# Shaping an antibody interface against a PemK/MazF toxin

The target was a bacterial PemK/MazF family toxin from a type II toxin-antitoxin system. Its binding site spanned strands and neighboring loops, mixing nonpolar and charged side chains.

Target sequence: MTTEPGQVYLVDLGLAAKIRPMVVVSRKDANAPRALAVCAPMTTASRGSRYEIPVGRPGFLREQSFVNLQGLQSIQYHELKRMIGRLPDKEMQEVRRGLEWVFGLAGAKA

Starting antibody Fv: VH: QVQLVQSGAEVKKPGASVKVSCKASGYTFTDSYIHWVRQAPGQGLEWMGYINPEEGRTKYNEKFKGKATMTSDTSASTAYMELSSLRSDDTAVYYCARQEDFYIGAFDYWGQGTTVTVSS VL: DIVMTQSPSTLSASVGDRVTITCKASQSVDTYLAWYQQKPGKAPKLLISDATSLASGVPSRFSGSGSGTEFTLTISSLQPDDFATYFCQQYYSEPDTFGQGTKLEIK

In silico complex, binder last:
Amino acid sequence: MTTEPGQVYLVDLGLAAKIRPMVVVSRKDANAPRALAVCAPMTTASRGSRYEIPVGRPGFLREQSFVNLQGLQSIQYHELKRMIGRLPDKEMQEVRRGLEWVFGLAGAKA
Amino acid sequence: QVQLVQSGAEVKKPGASVKVSCKASGYTFTDSYIHWVRQAPGQGLEWMGYINPEEGRTKYNEKFKGKATMTSDTSASTAYMELSSLRSDDTAVYYCARQEDFYIGAFDYWGQGTTVTVSS
Amino acid sequence: DIVMTQSPSTLSASVGDRVTITCKASQSVDTYLAWYQQKPGKAPKLLISDATSLASGVPSRFSGSGSGTEFTLTISSLQPDDFATYFCQQYYSEPDTFGQGTKLEIK
Repeated sequence: MTTEPGQVYLVDLGLAAKIRPMVVVSRKDANAPRALAVCAPMTTASRGSRYEIPVGRPGFLREQSFVNLQGLQSIQYHELKRMIGRLPDKEMQEVRRGLEWVFGLAGAKA
Repeated sequence: QVQLVQSGAEVKKPGASVKVSCKASGYTFTDSYIHWVRQAPGQGLEWMGYINPEEGRTKYNEKFKGKATMTSDTSASTAYMELSSLRSDDTAVYYCARQEDFYIGAFDYWGQGTTVTVSS
Repeated sequence: DIVMTQSPSTLSASVGDRVTITCKASQSVDTYLAWYQQKPGKAPKLLISDATSLASGVPSRFSGSGSGTEFTLTISSLQPDDFATYFCQQYYSEPDTFGQGTKLEIK
């Protein structure tokens, strides 16, 4: 399995965790050393912060939605239950800019 | 064991209001949209709209804006739909239904329906 | 609004028959289509989601096919329990819309 950035999956982490759509933010790599993808959850609940990247209403969602970068985590491939869609490149550029800010990378401001 | 249990049948006069309840059990109430669907006597199914219980946000079929008001009480795991200014053509069975997937999907569980009869 | 048109409106068949019901959308709904069974006085019951996915607890004699604008529900060998009204529903574009229904009657 090779994931691509922008793919949105329903993710089941088990335990009491809620099944939630998550967007893949890690690069495509056919030679990745582990069966892991780095993902951020999607939500309709925004707190108005720089962690929450608006992505409009993609066709596979009913409401205006956000990518919550504060919820960034690695996901095992077997936890990616079903792909439900993909975010457009323009929205993924904003997600990438948000990640630069989250990690304090070059060009990002506090 | 997902279950949606609706309030009982109602008989109303024109101009009155009615509030139908839909109590959910067997799952986390805020994880799924609750939709409302109308079926007039001898007719097909008509989508009225939904509520997202996580935020209390609603979306209405334009046909029912101003007629229907959808709310929820997360502490009681219950969705409500109020119909105002009832007319005889509001006579129907009203169903609540749970959306299968978190954001988009079919309706996998339905309440038993609530018959609302409007007669003078 | 996307109009969903079912055919036939009424179908007479015998136990053991293979039956197909068609649902046509006025524009593409991709695979965002469900099939429901409804018996008199009861709520609809989900049979098929996403055009082809059999819902939990639904007998394997039910199957769905299609994408875009044309969809079929097939019952491979009718049982007495299958005489009911069947509805399709699109959930691709709001408002969600249902077909007018197909009543399946015993011959």

All structures and binding effects were computed rather than measured, and may be mistaken. The prefixes H: and L: mark the antibody's heavy and light chains, each numbered sequentially, and residues without a prefix belong to the target.

## 1. Mutant at H:35, H:102 and L:96

The mutations were glutamine in place of H:His35, which rested against Arg62, and tryptophan in place of both H:Phe102, which touched Lys18 and Pro21, and L:Asp96, which formed a salt bridge with Arg62. The result was predicted to bind far more loosely than the starting design. No reliable pose emerged, but disturbing two partners of Arg62 while adding bulk was a plausible cause.

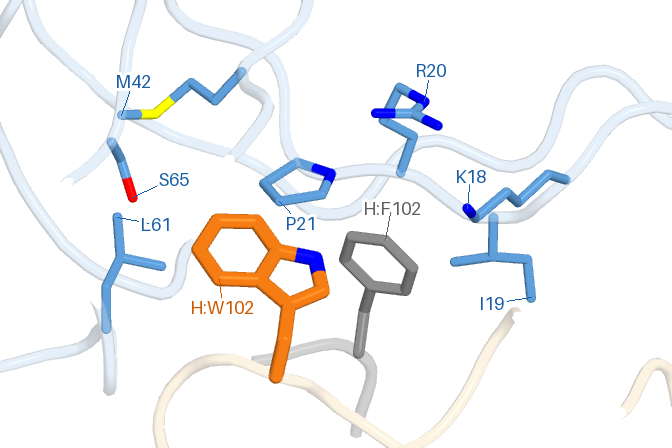
Tryptophan (orange) in place of H:Phe102 (gray), overlaid on the earlier pose, with target residues including Lys18 and Pro21 in blue. Only one of the repeated predictions is pictured each time, with dashes for its possible hydrogen bonds; the description keeps to bonds found in a majority of the models.

## 2. Mutant at H:33 and L:96

This mutant had arginine in place of H:Tyr33, which touched Arg62 and hydrogen-bonded to Glu63, and serine in place of L:Asp96, a salt-bridge partner of Arg62. With the starting design as the baseline, predicted affinity fell sharply. The complex could not be modelled confidently, though adding positive charge and removing negative charge beside Arg62 probably hurt.

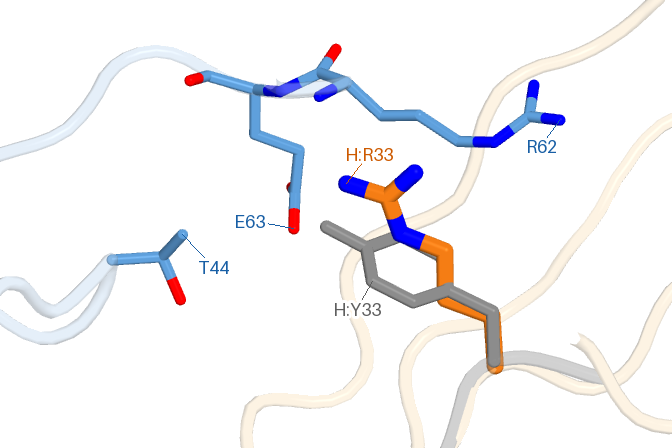
Arginine in place of H:Tyr33, overlaid on the earlier pose near Thr44, Arg62 and Glu63.

## 3. Mutant at H:102 and L:94

Proline went in place of H:Phe102, beside Lys18 and Pro21, and serine in place of L:Glu94, another salt-bridge partner of Arg62. Together they appeared roughly neutral for predicted binding and were not kept. The serine had no steady contact, but the proline and H:Asp101 met Leu10, H:Tyr50 met Glu63, and the H:Gly105 backbone hydrogen-bonded to Arg62. These gains may have offset the lost bridge.

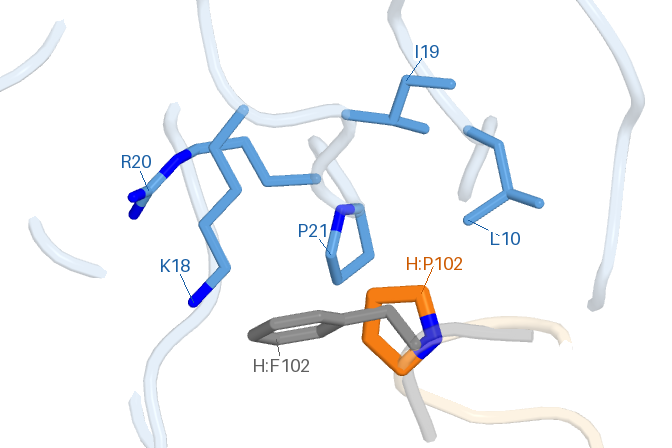
Proline in place of H:Phe102, with Leu10, Lys18 and Pro21.

## 4. Mutant at H:52 and H:102

Histidine stood in place of H:Asn52, which hydrogen-bonded to Thr44 and Glu63, and isoleucine in place of H:Phe102, which lay against Lys18 and Pro21. The computed result was a far looser binder than the start. Without a dependable pose the cause was unclear, although histidine may have been unable to reproduce the smaller amide's hydrogen bonds.

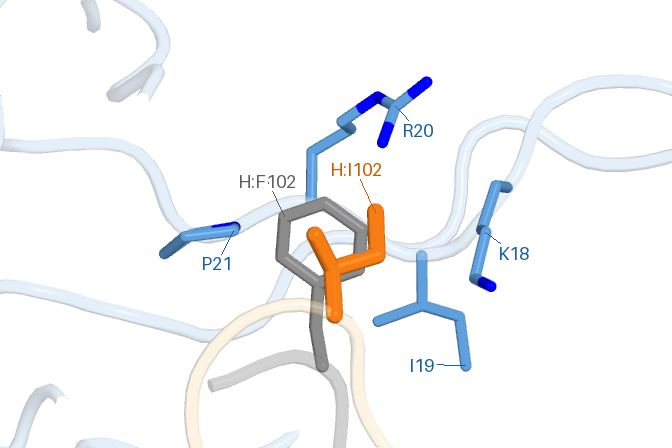
Isoleucine in place of H:Phe102, with Lys18 through Pro21.

## 5. Mutant at H:102 and L:94

Next came aspartate in place of H:Phe102, the neighbor of Lys18 and Pro21, and proline in place of L:Glu94, which paired with Arg62. Relative to the start, these lowered predicted affinity. The pose was uncertain, but giving up both a nonpolar contact and a salt bridge could explain the decline.

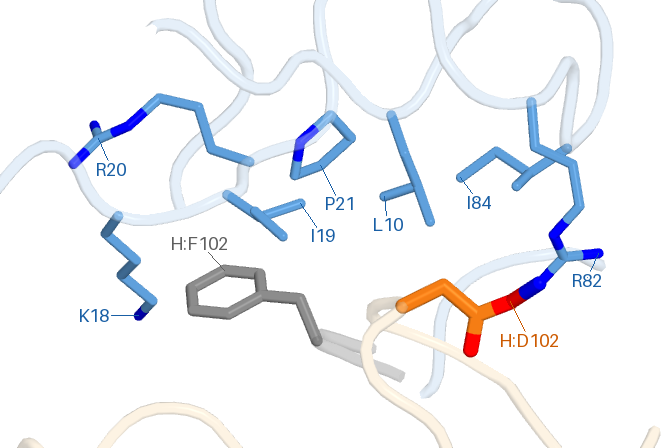
Aspartate in place of H:Phe102, with Leu10, Lys18, Pro21 and Arg82.

## 6. Mutant at H:102 and H:103

Aspartate in place of H:Phe102, by Lys18 and Pro21, was now combined with phenylalanine in place of H:Tyr103, which only grazed Phe60 and Leu61. The pair appeared to disfavor modelled binding compared with the start. Again no trustworthy pose resulted, and the shared aspartate suggested that charge suited H:102 poorly.

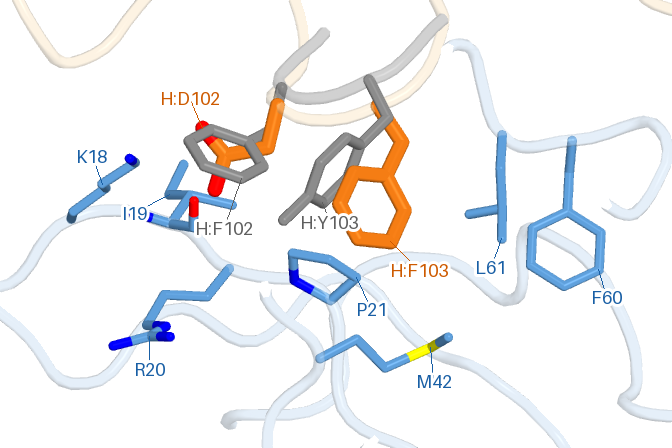
Aspartate in place of H:Phe102 and phenylalanine in place of H:Tyr103, with Pro21, Phe60 and Leu61.

## 7. Mutant at H:55, H:104 and L:92

This mutant carried threonine in place of H:Glu55, which touched Ala45, leucine in place of H:Ile104, which touched Phe60, and lysine in place of L:Tyr92, which had no lasting contact. It was predicted to bind more tightly than the start and became the best design so far.

The threonine still met Ala45, and the lysine found no partner. The leucine lay against Phe60, Leu61 and Arg62 and formed a backbone-to-backbone hydrogen bond with Phe60, while packing was lost between H:Gln99 and Arg62 and between H:Phe102 and Lys18. Leucine branches farther from the backbone than isoleucine and may have let the loops approach, though its effect was not isolated.

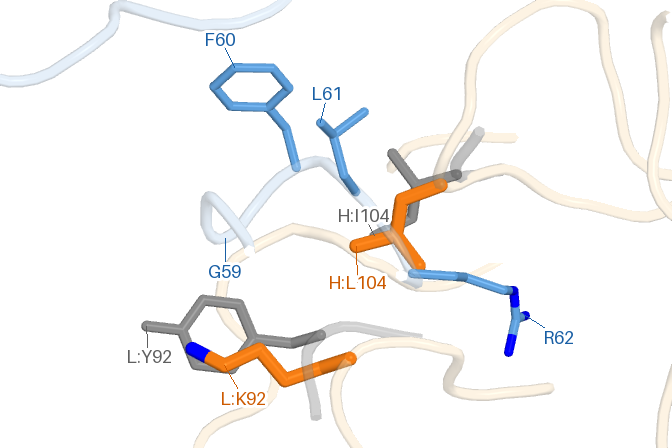
Leucine in place of H:Ile104 and lysine in place of L:Tyr92, with Gly59 through Arg62.

## 8. Mutant at H:99 and H:102

Tryptophan went in place of H:Gln99, which hydrogen-bonded to Arg62, and asparagine in place of H:Phe102, which by now rested on Leu10. With mutant 7 as the baseline, predicted affinity rose, and both were carried forward.

The tryptophan made no stable contact. The asparagine nestled against Thr44 and Leu61, paired its backbone with that of Arg62, and hydrogen-bonded to Ser65 and the backbones of Arg62 and Glu63. Elsewhere, H:Asp101 gained a salt bridge with Lys18, and H:Tyr33 left Arg62. The new anchoring of H:102 likely outweighed the losses.

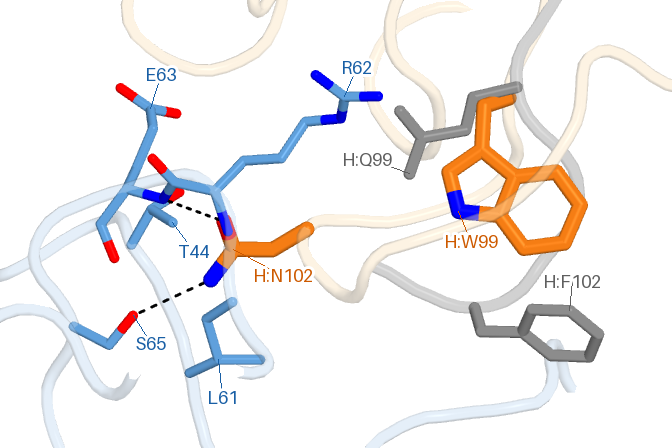
Asparagine in place of H:Phe102 and tryptophan in place of H:Gln99, with the old binder overlaid on the new pose near Thr44, Arg62 and Ser65.

## 9. Mutant at H:99 and H:102

Glutamine returned in place of the unengaged H:Trp99, with isoleucine in place of H:Asn102, which contacted Thr44, Leu61 through Glu63, and Ser65. Taken together, they appeared to favor predicted binding, giving a new best design so far.

The glutamine regained its hydrogen bond to Arg62. The isoleucine kept the backbone pairing and settled against Pro21, Met42, Thr43, Thr44 and Leu61, suggesting a good fit to a largely nonpolar patch. This design differed from mutant 7 only at H:102, so isoleucine outranked phenylalanine here. Its showing in mutant 4 probably reflected the accompanying histidine or the different background.

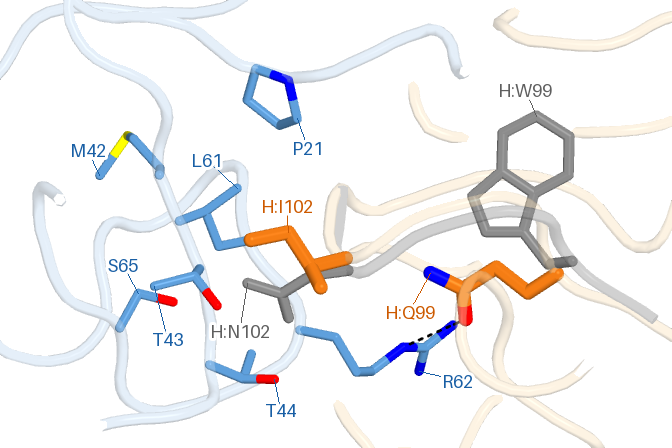
Isoleucine in place of H:Asn102 and glutamine in place of H:Trp99, with Pro21, Met42, Leu61 and Arg62.

## 10. Mutant at H:101 and H:102

Serine stood in place of H:Asp101, which touched Lys18 and Pro21, and valine in place of H:Ile102, which covered the patch around Met42. The binder was predicted to be far looser than mutant 9. The serine only brushed the target, and the valine retained just Pro21, without the backbone bond. Being one carbon smaller, valine may have been too short to span the patch.

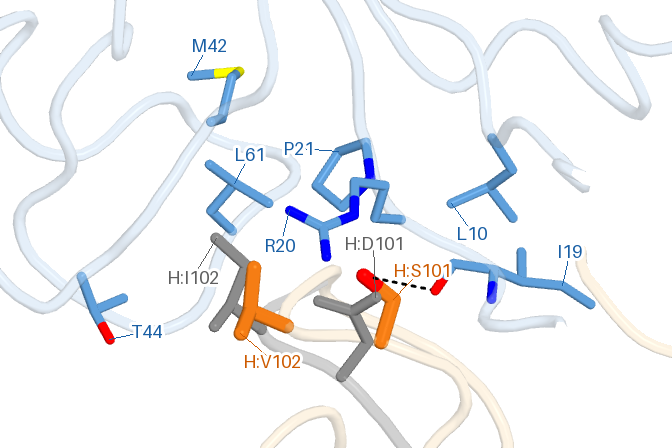
Valine in place of H:Ile102 and serine in place of H:Asp101, with Pro21, Met42 and Leu61.

## 11. Mutant at L:32 and L:96

The mutations were threonine in place of L:Tyr32, which skimmed Gly59, Phe60 and Ile84, and proline in place of L:Asp96, which paired with Arg62. Against the best design so far, computed affinity dropped steeply. The threonine held no contact and the proline scarcely reached Arg62, although H:His35 and H:Gln99 now leaned on that arginine. All three replacements of L:Asp96 accompanied large losses, implicating its salt bridge, though none was tested alone.

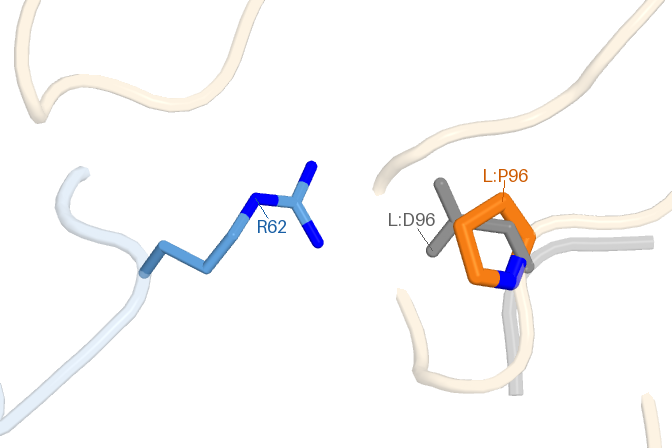
Proline in place of L:Asp96, with Arg62.

## 12. Mutant at H:102 and L:94

Aspartate went in place of H:Ile102, on the Met42 patch, and proline in place of L:Glu94, bridged to Arg62. Jointly they appeared to disfavor modelled binding strongly relative to mutant 9. The aspartate touched Pro21 and formed a salt bridge with Lys18, while the proline had no steady partner. The new ion pair apparently could not repay the lost packing, backbone bond and Arg62 bridge.

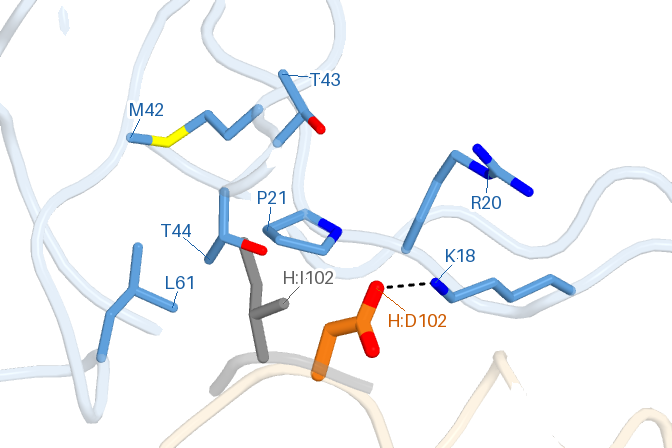
Aspartate in place of H:Ile102, with Lys18, Pro21 and Met42.

## 13. Mutant at H:102 and H:103

This mutant had tyrosine in place of H:Ile102, the occupant of the Met42 patch, and phenylalanine in place of H:Tyr103, now touching Leu10 and Ile84. It was expected to bind far more loosely than the best design so far. The phenylalanine added Pro21 and Leu61 to its contacts, but the tyrosine kept only Pro21. Its large ring probably could not sit where isoleucine had.

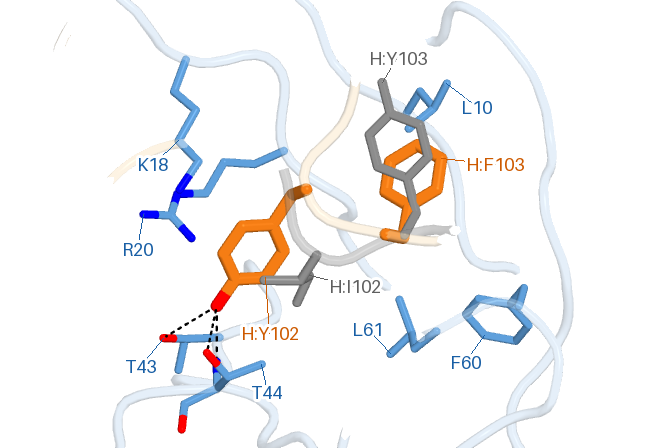
Tyrosine in place of H:Ile102 and phenylalanine in place of H:Tyr103, with Leu10, Thr44 and Leu61.

## 14. Mutant at H:101 and H:105

Glycine stood in place of H:Asp101, which lay against Lys18 and Pro21, and asparagine in place of H:Gly105, which lightly touched Arg62. With mutant 9 as the baseline, the pair raised predicted affinity and was kept. The glycine made no persistent contact and the asparagine merely grazed Arg62, so the contacts did not explain the gain.

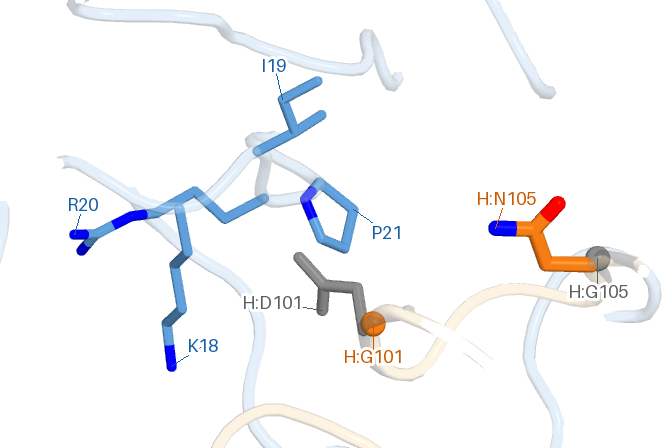
Glycine in place of H:Asp101 and asparagine in place of H:Gly105, with Lys18 through Pro21.

## 15. Mutant at H:33 and H:103

Tryptophan went in place of H:Tyr33, which touched Arg62 and hydrogen-bonded to Glu63, and arginine in place of H:Tyr103, which rested on Leu10. Together they appeared to disfavor predicted binding compared with mutant 14. The tryptophan kept the packing but lost the hydrogen bond, although H:Tyr50 gained one to Glu63. The arginine reached Leu10 and Ile84 but lay near Arg82, so charge repulsion may have contributed.

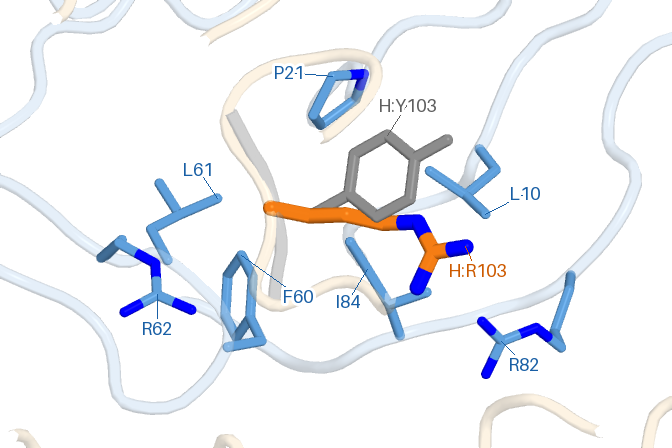
Arginine in place of H:Tyr103, with Leu10, Arg82 and Ile84.

## What the predictions favored

The best design overall was mutant 14, predicted to bind far more tightly than the start through a confidently modelled interface. It retained the mutations to H:Thr55, H:Gly101, H:Ile102, H:Leu104, H:Asn105 and L:Lys92.

Final sequence: VH: QVQLVQSGAEVKKPGASVKVSCKASGYTFTDSYIHWVRQAPGQGLEWMGYINPETGRTKYNEKFKGKATMTSDTSASTAYMELSSLRSDDTAVYYCARQEGIYLNAFDYWGQGTTVTVSS VL: DIVMTQSPSTLSASVGDRVTITCKASQSVDTYLAWYQQKPGKAPKLLISDATSLASGVPSRFSGSGSGTEFTLTISSLQPDDFATYFCQQYKSEPDTFGQGTKLEIK

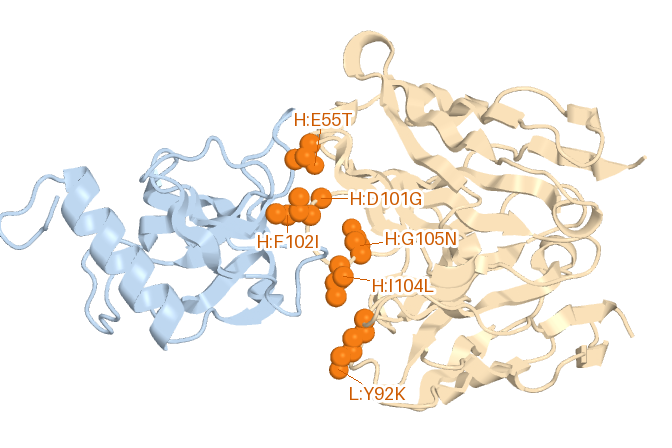
The final complex, with the target in pale blue, the binder in pale orange and side chains that differ from the start as orange spheres.

In the heavy chain's third binding loop, the predictions favored aliphatic side chains of a particular size and shape: isoleucine at H:102 on the Met42 patch and leucine at H:104 along Phe60 and Leu61, each with a backbone hydrogen bond to the target. Between them, an uncharged aromatic at H:103 covered Leu10.

Around that core they favored complementary polar groups. Arg62 was held by acids at L:96 and, less clearly needed, L:94, by glutamine at H:99, and by tyrosines at H:33 and H:50. Glu63 was met by H:Tyr33, H:Asn52 and H:Arg57, while H:Asp31 and L:Asp50 paired with Lys18 and Arg82, respectively.

The predictions argued against losing L:Asp96 or the hydrogen bonds of H:Tyr33 and H:Asn52, against trading H:Ile102 for a shorter, acidic or aromatic residue, and against positive charge near Arg62 or Arg82. Because the mutations came in groups, most of these individual preferences remained inferences.